Design review of a minibinder against 5-hydroxyisourate hydrolase

A tyrosine in the C-terminal tail is the landmark of this site on the target, 5-hydroxyisourate hydrolase. Alongside it are strands bearing leucines, histidines and an arginine, and a short loop of small residues.

Target sequence: MPPITCHVLDTASGAPAASVPVTLSLLSPSVAALSSSPEPTQVATASTNADGRITAWSSDFKIENGQVYKLRFETWEYFKGNTFFPYVEVTFVVNMEKDGRDHYHVPVLLAPWSYSTYRGS

The starting design is a helical minibinder of 67 residues: QKKYFSEEESFEKFREVIEYIAKGKNVDEDFLKKFSKKQLNALLLLAEDDDAEDLAKLIKKVMKERQ

Folding the sequences together gives this model.
Amino acid sequence: MPPITCHVLDTASGAPAASVPVTLSLLSPSVAALSSSPEPTQVATASTNADGRITAWSSDFKIENGQVYKLRFETWEYFKGNTFFPYVEVTFVVNMEKDGRDHYHVPVLLAPWSYSTYRGS
Amino acid sequence: QKKYFSEEESFEKFREVIEYIAKGKNVDEDFLKKFSKKQLNALLLLAEDDDAEDLAKLIKKVMKERQ
Repeated sequence: MPPITCHVLDTASGAPAASVPVTLSLLSPSVAALSSSPEPTQVATASTNADGRITAWSSDFKIENGQVYKLRFETWEYFKGNTFFPYVEVTFVVNMEKDGRDHYHVPVLLAPWSYSTYRGS
Repeated sequence: QKKYFSEEESFEKFREVIEYIAKGKNVDEDFLKKFSKKQLNALLLLAEDDDAEDLAKLIKKVMKERQ
């Protein structure tokens, strides 16, 4: 199982959001270094499966304690332009030692004009 | 008269459910009854994804009672 997984739920249809393209990027080795970090480095890409999940990425990668990542969900493409969101981005930190985790799950509740996310289990 | 949360209202209310999951708090069954079936389907998928078994059972109960 990859160290970062996603689940996208379409709350307007009440179903998983399938075939949503997603890009994962590394922004910084730490929150403290964000202001001095170079441009984000693309780490991997995927599309959500029929269950609205990302369980595999285009490449293998490892996370390290304190790194800052960004997910970009291509919501304009998913809603065929009938949305407020050209894309949705979720930025988060993997404080593995503080959290006691080596895996992070990012659920997204998605509709054309609103979304919510949180740290999953 | 409106029966269920509109799309606009639902995201504030989804956030309340998410906070209950994250903080380990109970979710009021009467509160869940205000969500439409499509909204409850999304919340059920979320609850199962987070291993929030008590919440998933409660959502299923509310959905079953509407049949």

Every structure and outcome described here is computed, and none comes from a binding measurement.

In the starting model, the binder meets the target with helices 1 and 3. On helix 1, F11 lies across the target's T11 and the stretch from L109 to S116, F14 touches T11 and L109, and I18 rests against the tail tyrosine, Y118. On helix 3, A42, L45 and L46 cover the area around the target's L9, while D49 and D50 make polar contacts with the histidines and the tail, respectively. Each variant is made from the best design so far, called the baseline, and compared with it. All swaps are in the binder.

Variant 1. The swap of A to I at position 42 ranks far higher than the starting design. The alanine on helix 3 reaches only the target's T11, whereas isoleucine also meets L9 and G14. The larger, branched side chain probably fills space that a methyl group leaves open, burying more nonpolar surface. Elsewhere, the binder's N41 now hydrogen-bonds to the backbone of target G14, and D50 loses its bond to target Y118. This variant becomes the baseline.

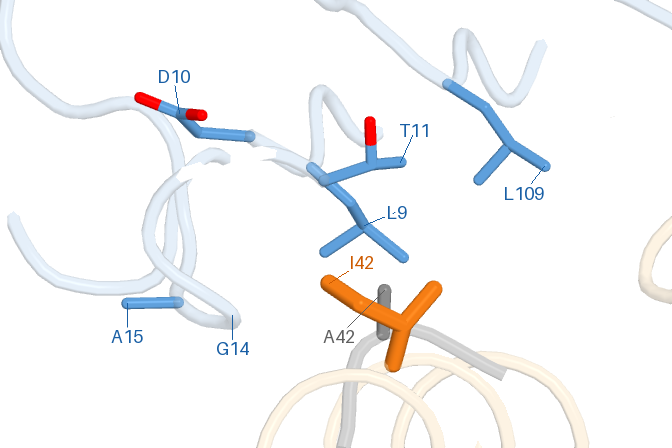
A to I at position 42, with the old side chain in gray, the new one in orange and target residues, including L9, T11 and G14, in blue. Each close-up shows one of several predicted models, with close polar atoms joined by dashes; the text follows the consensus of the predictions, so the two can differ.

Variant 2. Combining E to W at position 8 with I to M at position 42 is expected to hurt badly. In the baseline, E8 has no lasting contact with the target and I42 sits against the target's L9, T11 and G14. The variant cannot be placed reliably, so there are no new contacts to compare. Flexible methionine may fit less snugly than isoleucine, or the bulky tryptophan may interfere. Neither swap is kept.

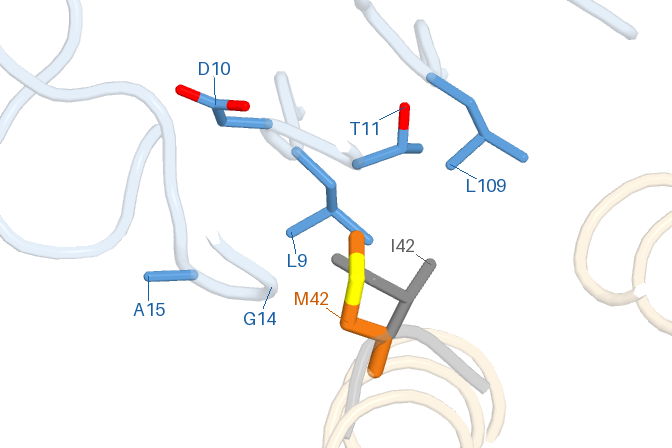
I to M at position 42, shown with the target's L9, T11, G14 and L109.

Variant 3. With L to M at position 45 and D to E at position 50, the design ranks higher. Methionine keeps the leucine's contacts with the target's L9 and P16 and adds A15. Glutamate retains the aspartate's hydrogen bond to target S121 and also bonds to that residue's backbone and to Y118, although the binder's N41 loses its bond to target G14. Longer reach plausibly suits both helix 3 positions, but their contributions cannot be separated. Both swaps join the baseline.

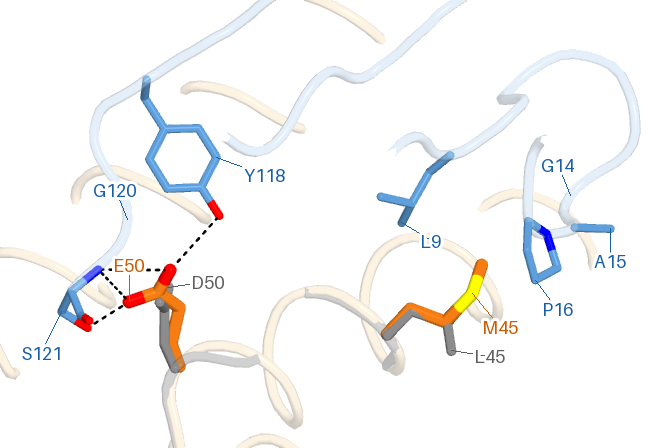
L to M at position 45 and D to E at position 50, with the target's L9, A15, P16, Y118 and S121.

Variant 4. The swaps are F to D at position 14, I to V at position 18, N to H at position 41 and L to Q at position 46, and together they rank far lower. No dependable model of the complex emerges. In the baseline, F14 covers the target's T11 and L109, and L46 covers its L9, L109 and Y118. Placing a carboxylate and an amide on this largely nonpolar patch is a likely cause, since polar groups are costly to strip of water. The baseline stands.

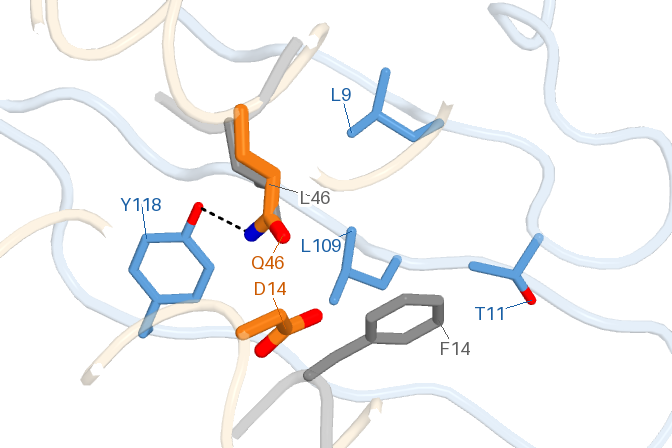
L to Q at position 46 and F to D at position 14, with the target's L9, T11, L109 and Y118.

Variant 5. Pairing I to V at position 18 with L to A at position 44 ranks lower. Valine still touches the target's Y118, and position 44 makes no consistent target contact with either side chain. However, the binder's L46 loses touch with Y118 and E50 loses its bond to the backbone of target S121, even as N41 regains its bond to target G14. The smaller side chains may give helix 3 less support against the tail. Both are dropped.

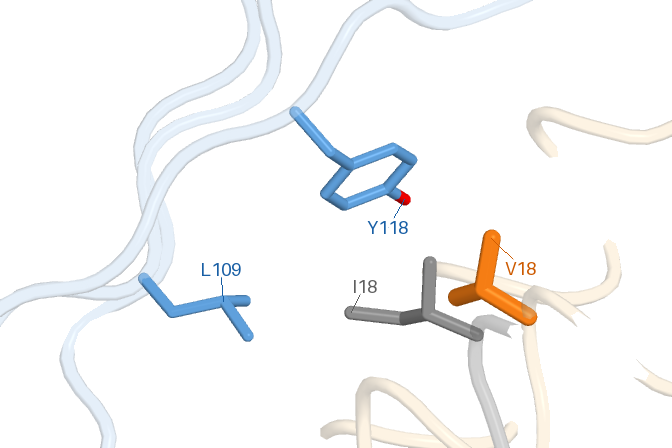
I to V at position 18, beside the target's L109 and Y118.

Variant 6. On its own, F to L at position 35 is expected to hurt greatly. This loop residue stays off the target before and after the swap, yet the binder's F11 loses contact with the target's T11, L109 and A111, while K38 gains a hydrogen bond to the backbone of target A12. A reasonable inference is that the F35 ring braces the binder's fold and so helps to position helix 1. The baseline keeps F35.

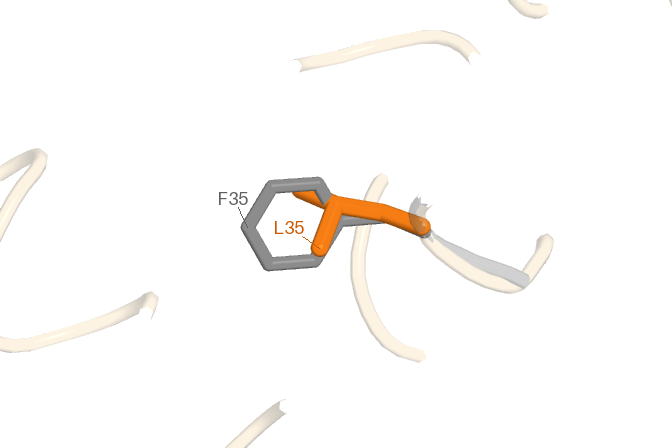
F to L at position 35, with no target residue near enough to be drawn.

Variant 7. Swapping K to E at position 3 leaves the ranking about where it is. Neither side chain engages the target from this loop near the binder's N-terminus, which may be why a full charge reversal is tolerated. The swap is not carried forward.

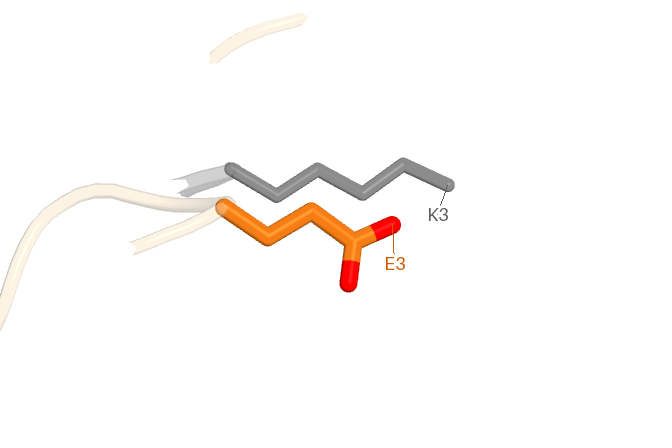
K to E at position 3, with no target residue within drawing distance.

Variant 8. A change of I to S at position 42 ranks far lower. Serine touches only the target's T11, as the original alanine does, and gives up L9 and G14. Together with variant 1, this isolates the position: both small side chains fare much worse than isoleucine, which suggests that nonpolar bulk reaching those residues is what matters. I42 stays.

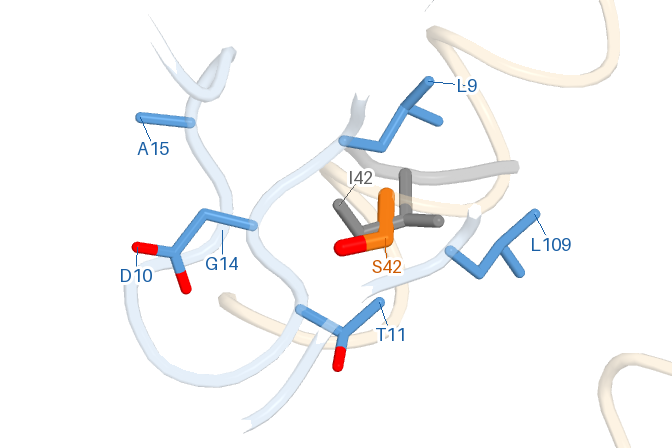
I to S at position 42, near the target's L9, T11 and G14.

Variant 9. Together, I to V at position 18 and Q to N at position 39 are expected to hurt substantially. Valine preserves the contact with target Y118, and N39 grazes target T11, where the glutamine has no regular contact. The binder's K38 and N41 even gain hydrogen bonds to the target backbone at A12 and G14. These contacts do not explain the drop, and the baseline is unchanged.

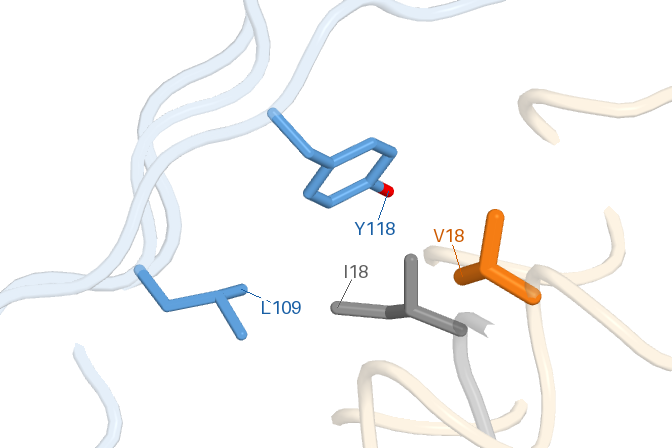
I to V at position 18, with L109 and Y118 of the target.

Variant 10. A design carrying F to E at position 11, I to V at position 18, E to Y at position 53 and R to N at position 66 ranks lower. The F11 ring spreads over the target's T11, L109, A111, S114, Y115 and S116, while glutamate offers only a hydrogen bond to S114. V18 still meets target Y118, N41 regains its bond to target G14, and the helix 4 positions, 53 and 66, remain off the interface. Losing the ring's broad coverage is the likeliest cost, though it is not isolated here. None of the swaps is kept.

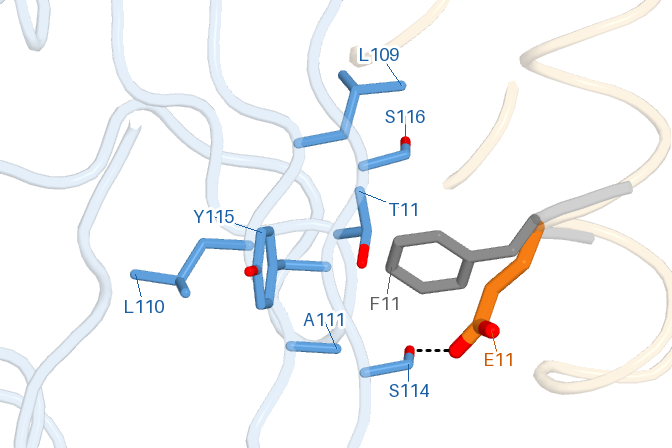
F to E at position 11, with target residues including T11, L109, A111 and S114.

Variant 11. This variant makes the swaps S to G at position 10, F to E at position 11, I to V at position 18 and K to R at position 34, and it is expected to hurt. Here the glutamate leans on the target's T11 and hydrogen-bonds to it, leaving the rest of the ring's footprint uncovered. Positions 10 and 34 form no stable target contact, and V18 stays on target Y118. A hydrogen bond again seems a poor trade for an aromatic surface. The baseline holds.

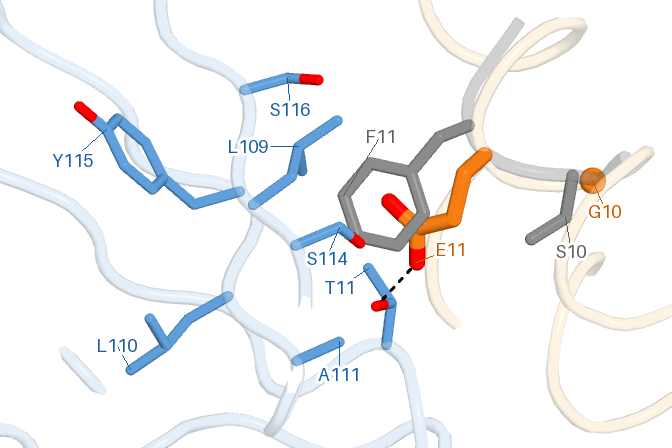
F to E at position 11 and S to G at position 10, with the target's T11, L109, A111 and S114.

Variant 12. The set of F to R at position 11, R to A at position 15, N to S at position 41 and E to D at position 50 ranks far lower. Of the phenylalanine's target contacts, arginine retains only S114. The shorter D50 holds on to target S121 but no longer bonds to Y118. Position 15 remains out of contact, and position 41 still just skims target G14. The losses at positions 11 and 50 may both contribute, and the variant is set aside.

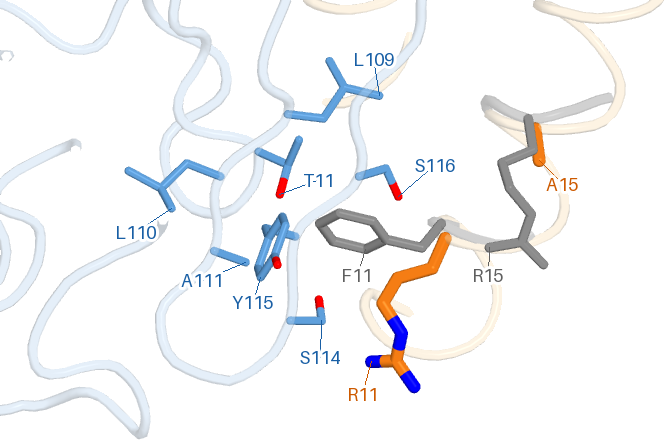
F to R at position 11 and R to A at position 15, with the target's T11, L109, S114 and S116.

Variant 13. Making F to Y at position 11 along with D to E at position 49 is expected to hurt severely. Tyrosine keeps only the target's A111 and S114, so its hydroxyl may stop the ring from settling as phenylalanine does. E49 still hydrogen-bonds to the target's H7 and H105 but lacks the aspartate's salt bridge to R53. Both swaps are chemically conservative, yet either loss could account for the result. F11 and D49 remain.

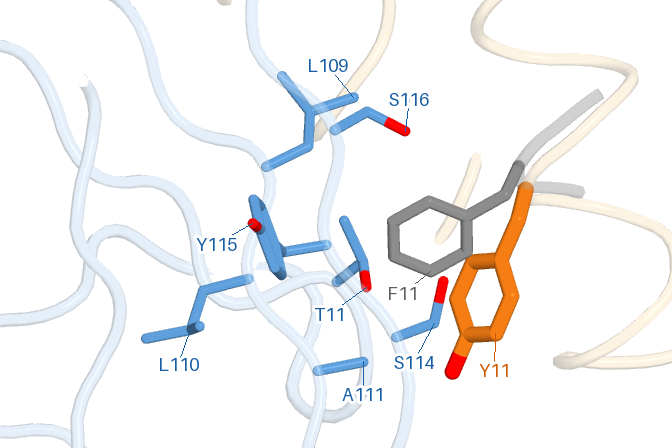
F to Y at position 11, alongside the target's T11, L109, A111 and S114.

Variant 14. With F to Y at position 11, F to H at position 14, L to Y at position 46 and D to S at position 49, the design ranks far lower. Its placement on the target is too uncertain to read contacts from. In the baseline, F11, F14 and L46 converge on the target's L109, and D49 pairs with its R53. Making that cluster more polar while removing the charge probably undermines both parts of the interface. Nothing is carried forward.

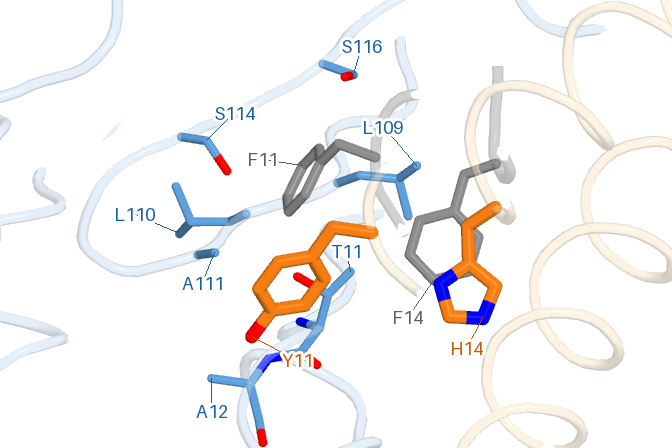
F to Y at position 11 and F to H at position 14, with the target's T11, A12, L109 and S114.

Variant 15. The swaps Q to N at position 1, R to Q at position 15, K to D at position 37 and V to I at position 62 are together expected to help. Q15 brushes the target's S116, whereas the arginine has no persistent contact, and N41 recovers its hydrogen bond to the backbone of target G14. The other swapped positions stay clear of the target. Such small shifts leave the gain largely unexplained, although a more negative charge or better packing within the binder might contribute. All four swaps enter the baseline.

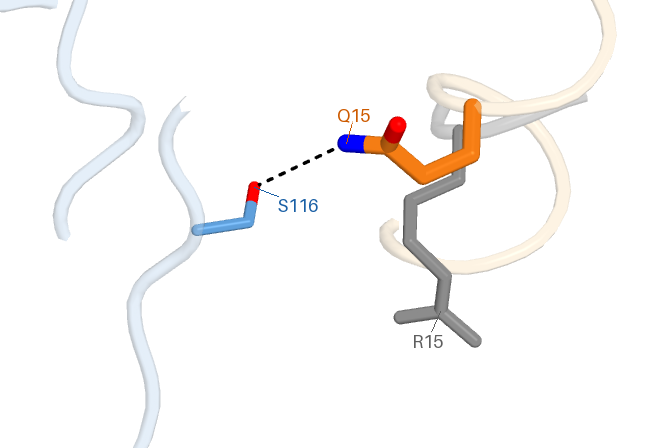
R to Q at position 15, next to the target's S116.

Variant 16. Introducing I to K at position 18 and E to R at position 50 ranks far lower, and no trustworthy arrangement of the complex results. In the baseline, I18 lies against the target's Y118, and E50 bonds to S121, though no longer to Y118. Lysine brings a charge to a nonpolar contact, and arginine replaces a hydrogen-bond acceptor with a bulky donor. Either could disrupt the contacts with the tail, and both are discarded.

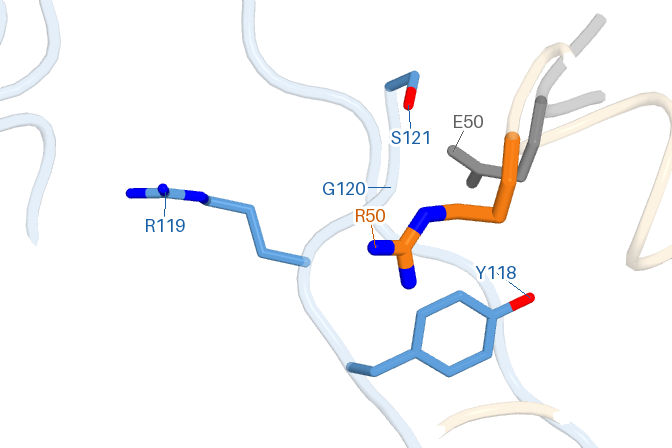
E to R at position 50, with the target's Y118, R119, G120 and S121.

Variant 17. The pair S to G at position 10 and M to L at position 63 ranks higher. Neither position, on helices 1 and 4 respectively, holds a target contact before or after. Elsewhere, the binder's E8 comes to rest against target W113, and N41 loses its bond to target G14. The benefit looks indirect, perhaps a small adjustment in how the helices sit. G10 also appears in variant 11, which ranks lower, but it is never tested alone. Both swaps pass into the baseline.

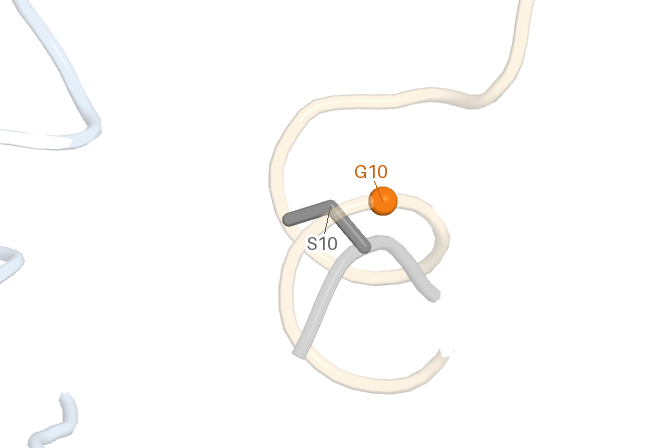
S to G at position 10, with no target residue close enough to show.

Variant 18. Taken together, F to E at position 11, I to V at position 18, E to G at position 19 and E to D at position 50 are expected to hurt a great deal. Glutamate hydrogen-bonds to the target's T11 and S114 but forfeits the ring's packing, and the binder's E8 leaves target W113. V18 and D50 keep their target partners, Y118 and S121. Position 19 makes no contact, although glycine there could loosen helix 1 and compound the loss of F11. The baseline is retained.

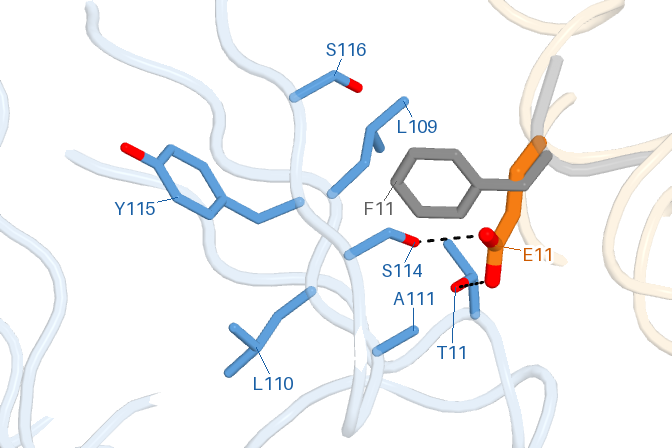
F to E at position 11, shown with the target's T11, L109, S114 and S116.

The best design overall is variant 17, which ranks far higher than the start and has a confidently predicted interface. It carries I42, M45 and E50 at the interface, together with N1, G10, Q15, D37, I62 and L63.

Final sequence: NKKYFSEEEGFEKFQEVIEYIAKGKNVDEDFLKKFSDKQLNILLMLAEDEDAEDLAKLIKKILKERQ

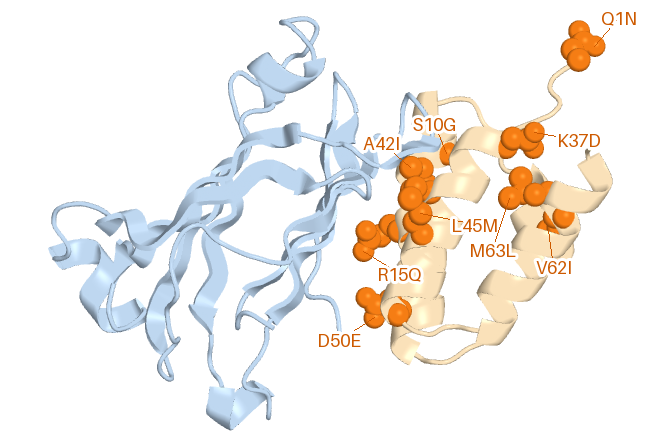
The whole final complex, with the target in pale blue, the binder in pale orange and the side chains that differ from the start as orange spheres.

The predictions favor a binder that covers the target's L9, T11 and L109 with nonpolar side chains. The clearest case is position 42, where isoleucine far outranks alanine and serine in single swaps. Phenylalanine at position 11 gives the broadest coverage, and every variant with glutamate, arginine or tyrosine there ranks lower, though each also carries other swaps. The binder's F14, M45 and L46 complete the nonpolar face, and I18 extends it to target Y118. Valine at position 18 keeps that contact but appears only in lower-ranking combinations.

At the polar edge, the predictions favor acids of particular lengths, again on the evidence of combined swaps: aspartate at position 49 for the target's H7, H105 and R53, and glutamate at position 50 for its terminal S121. They also favor keeping the binder's F35, which seems to support the interface without touching the target. The changes they weigh against are a small residue at position 42, polar or charged groups in the nonpolar face, and positive charges facing the target's tail.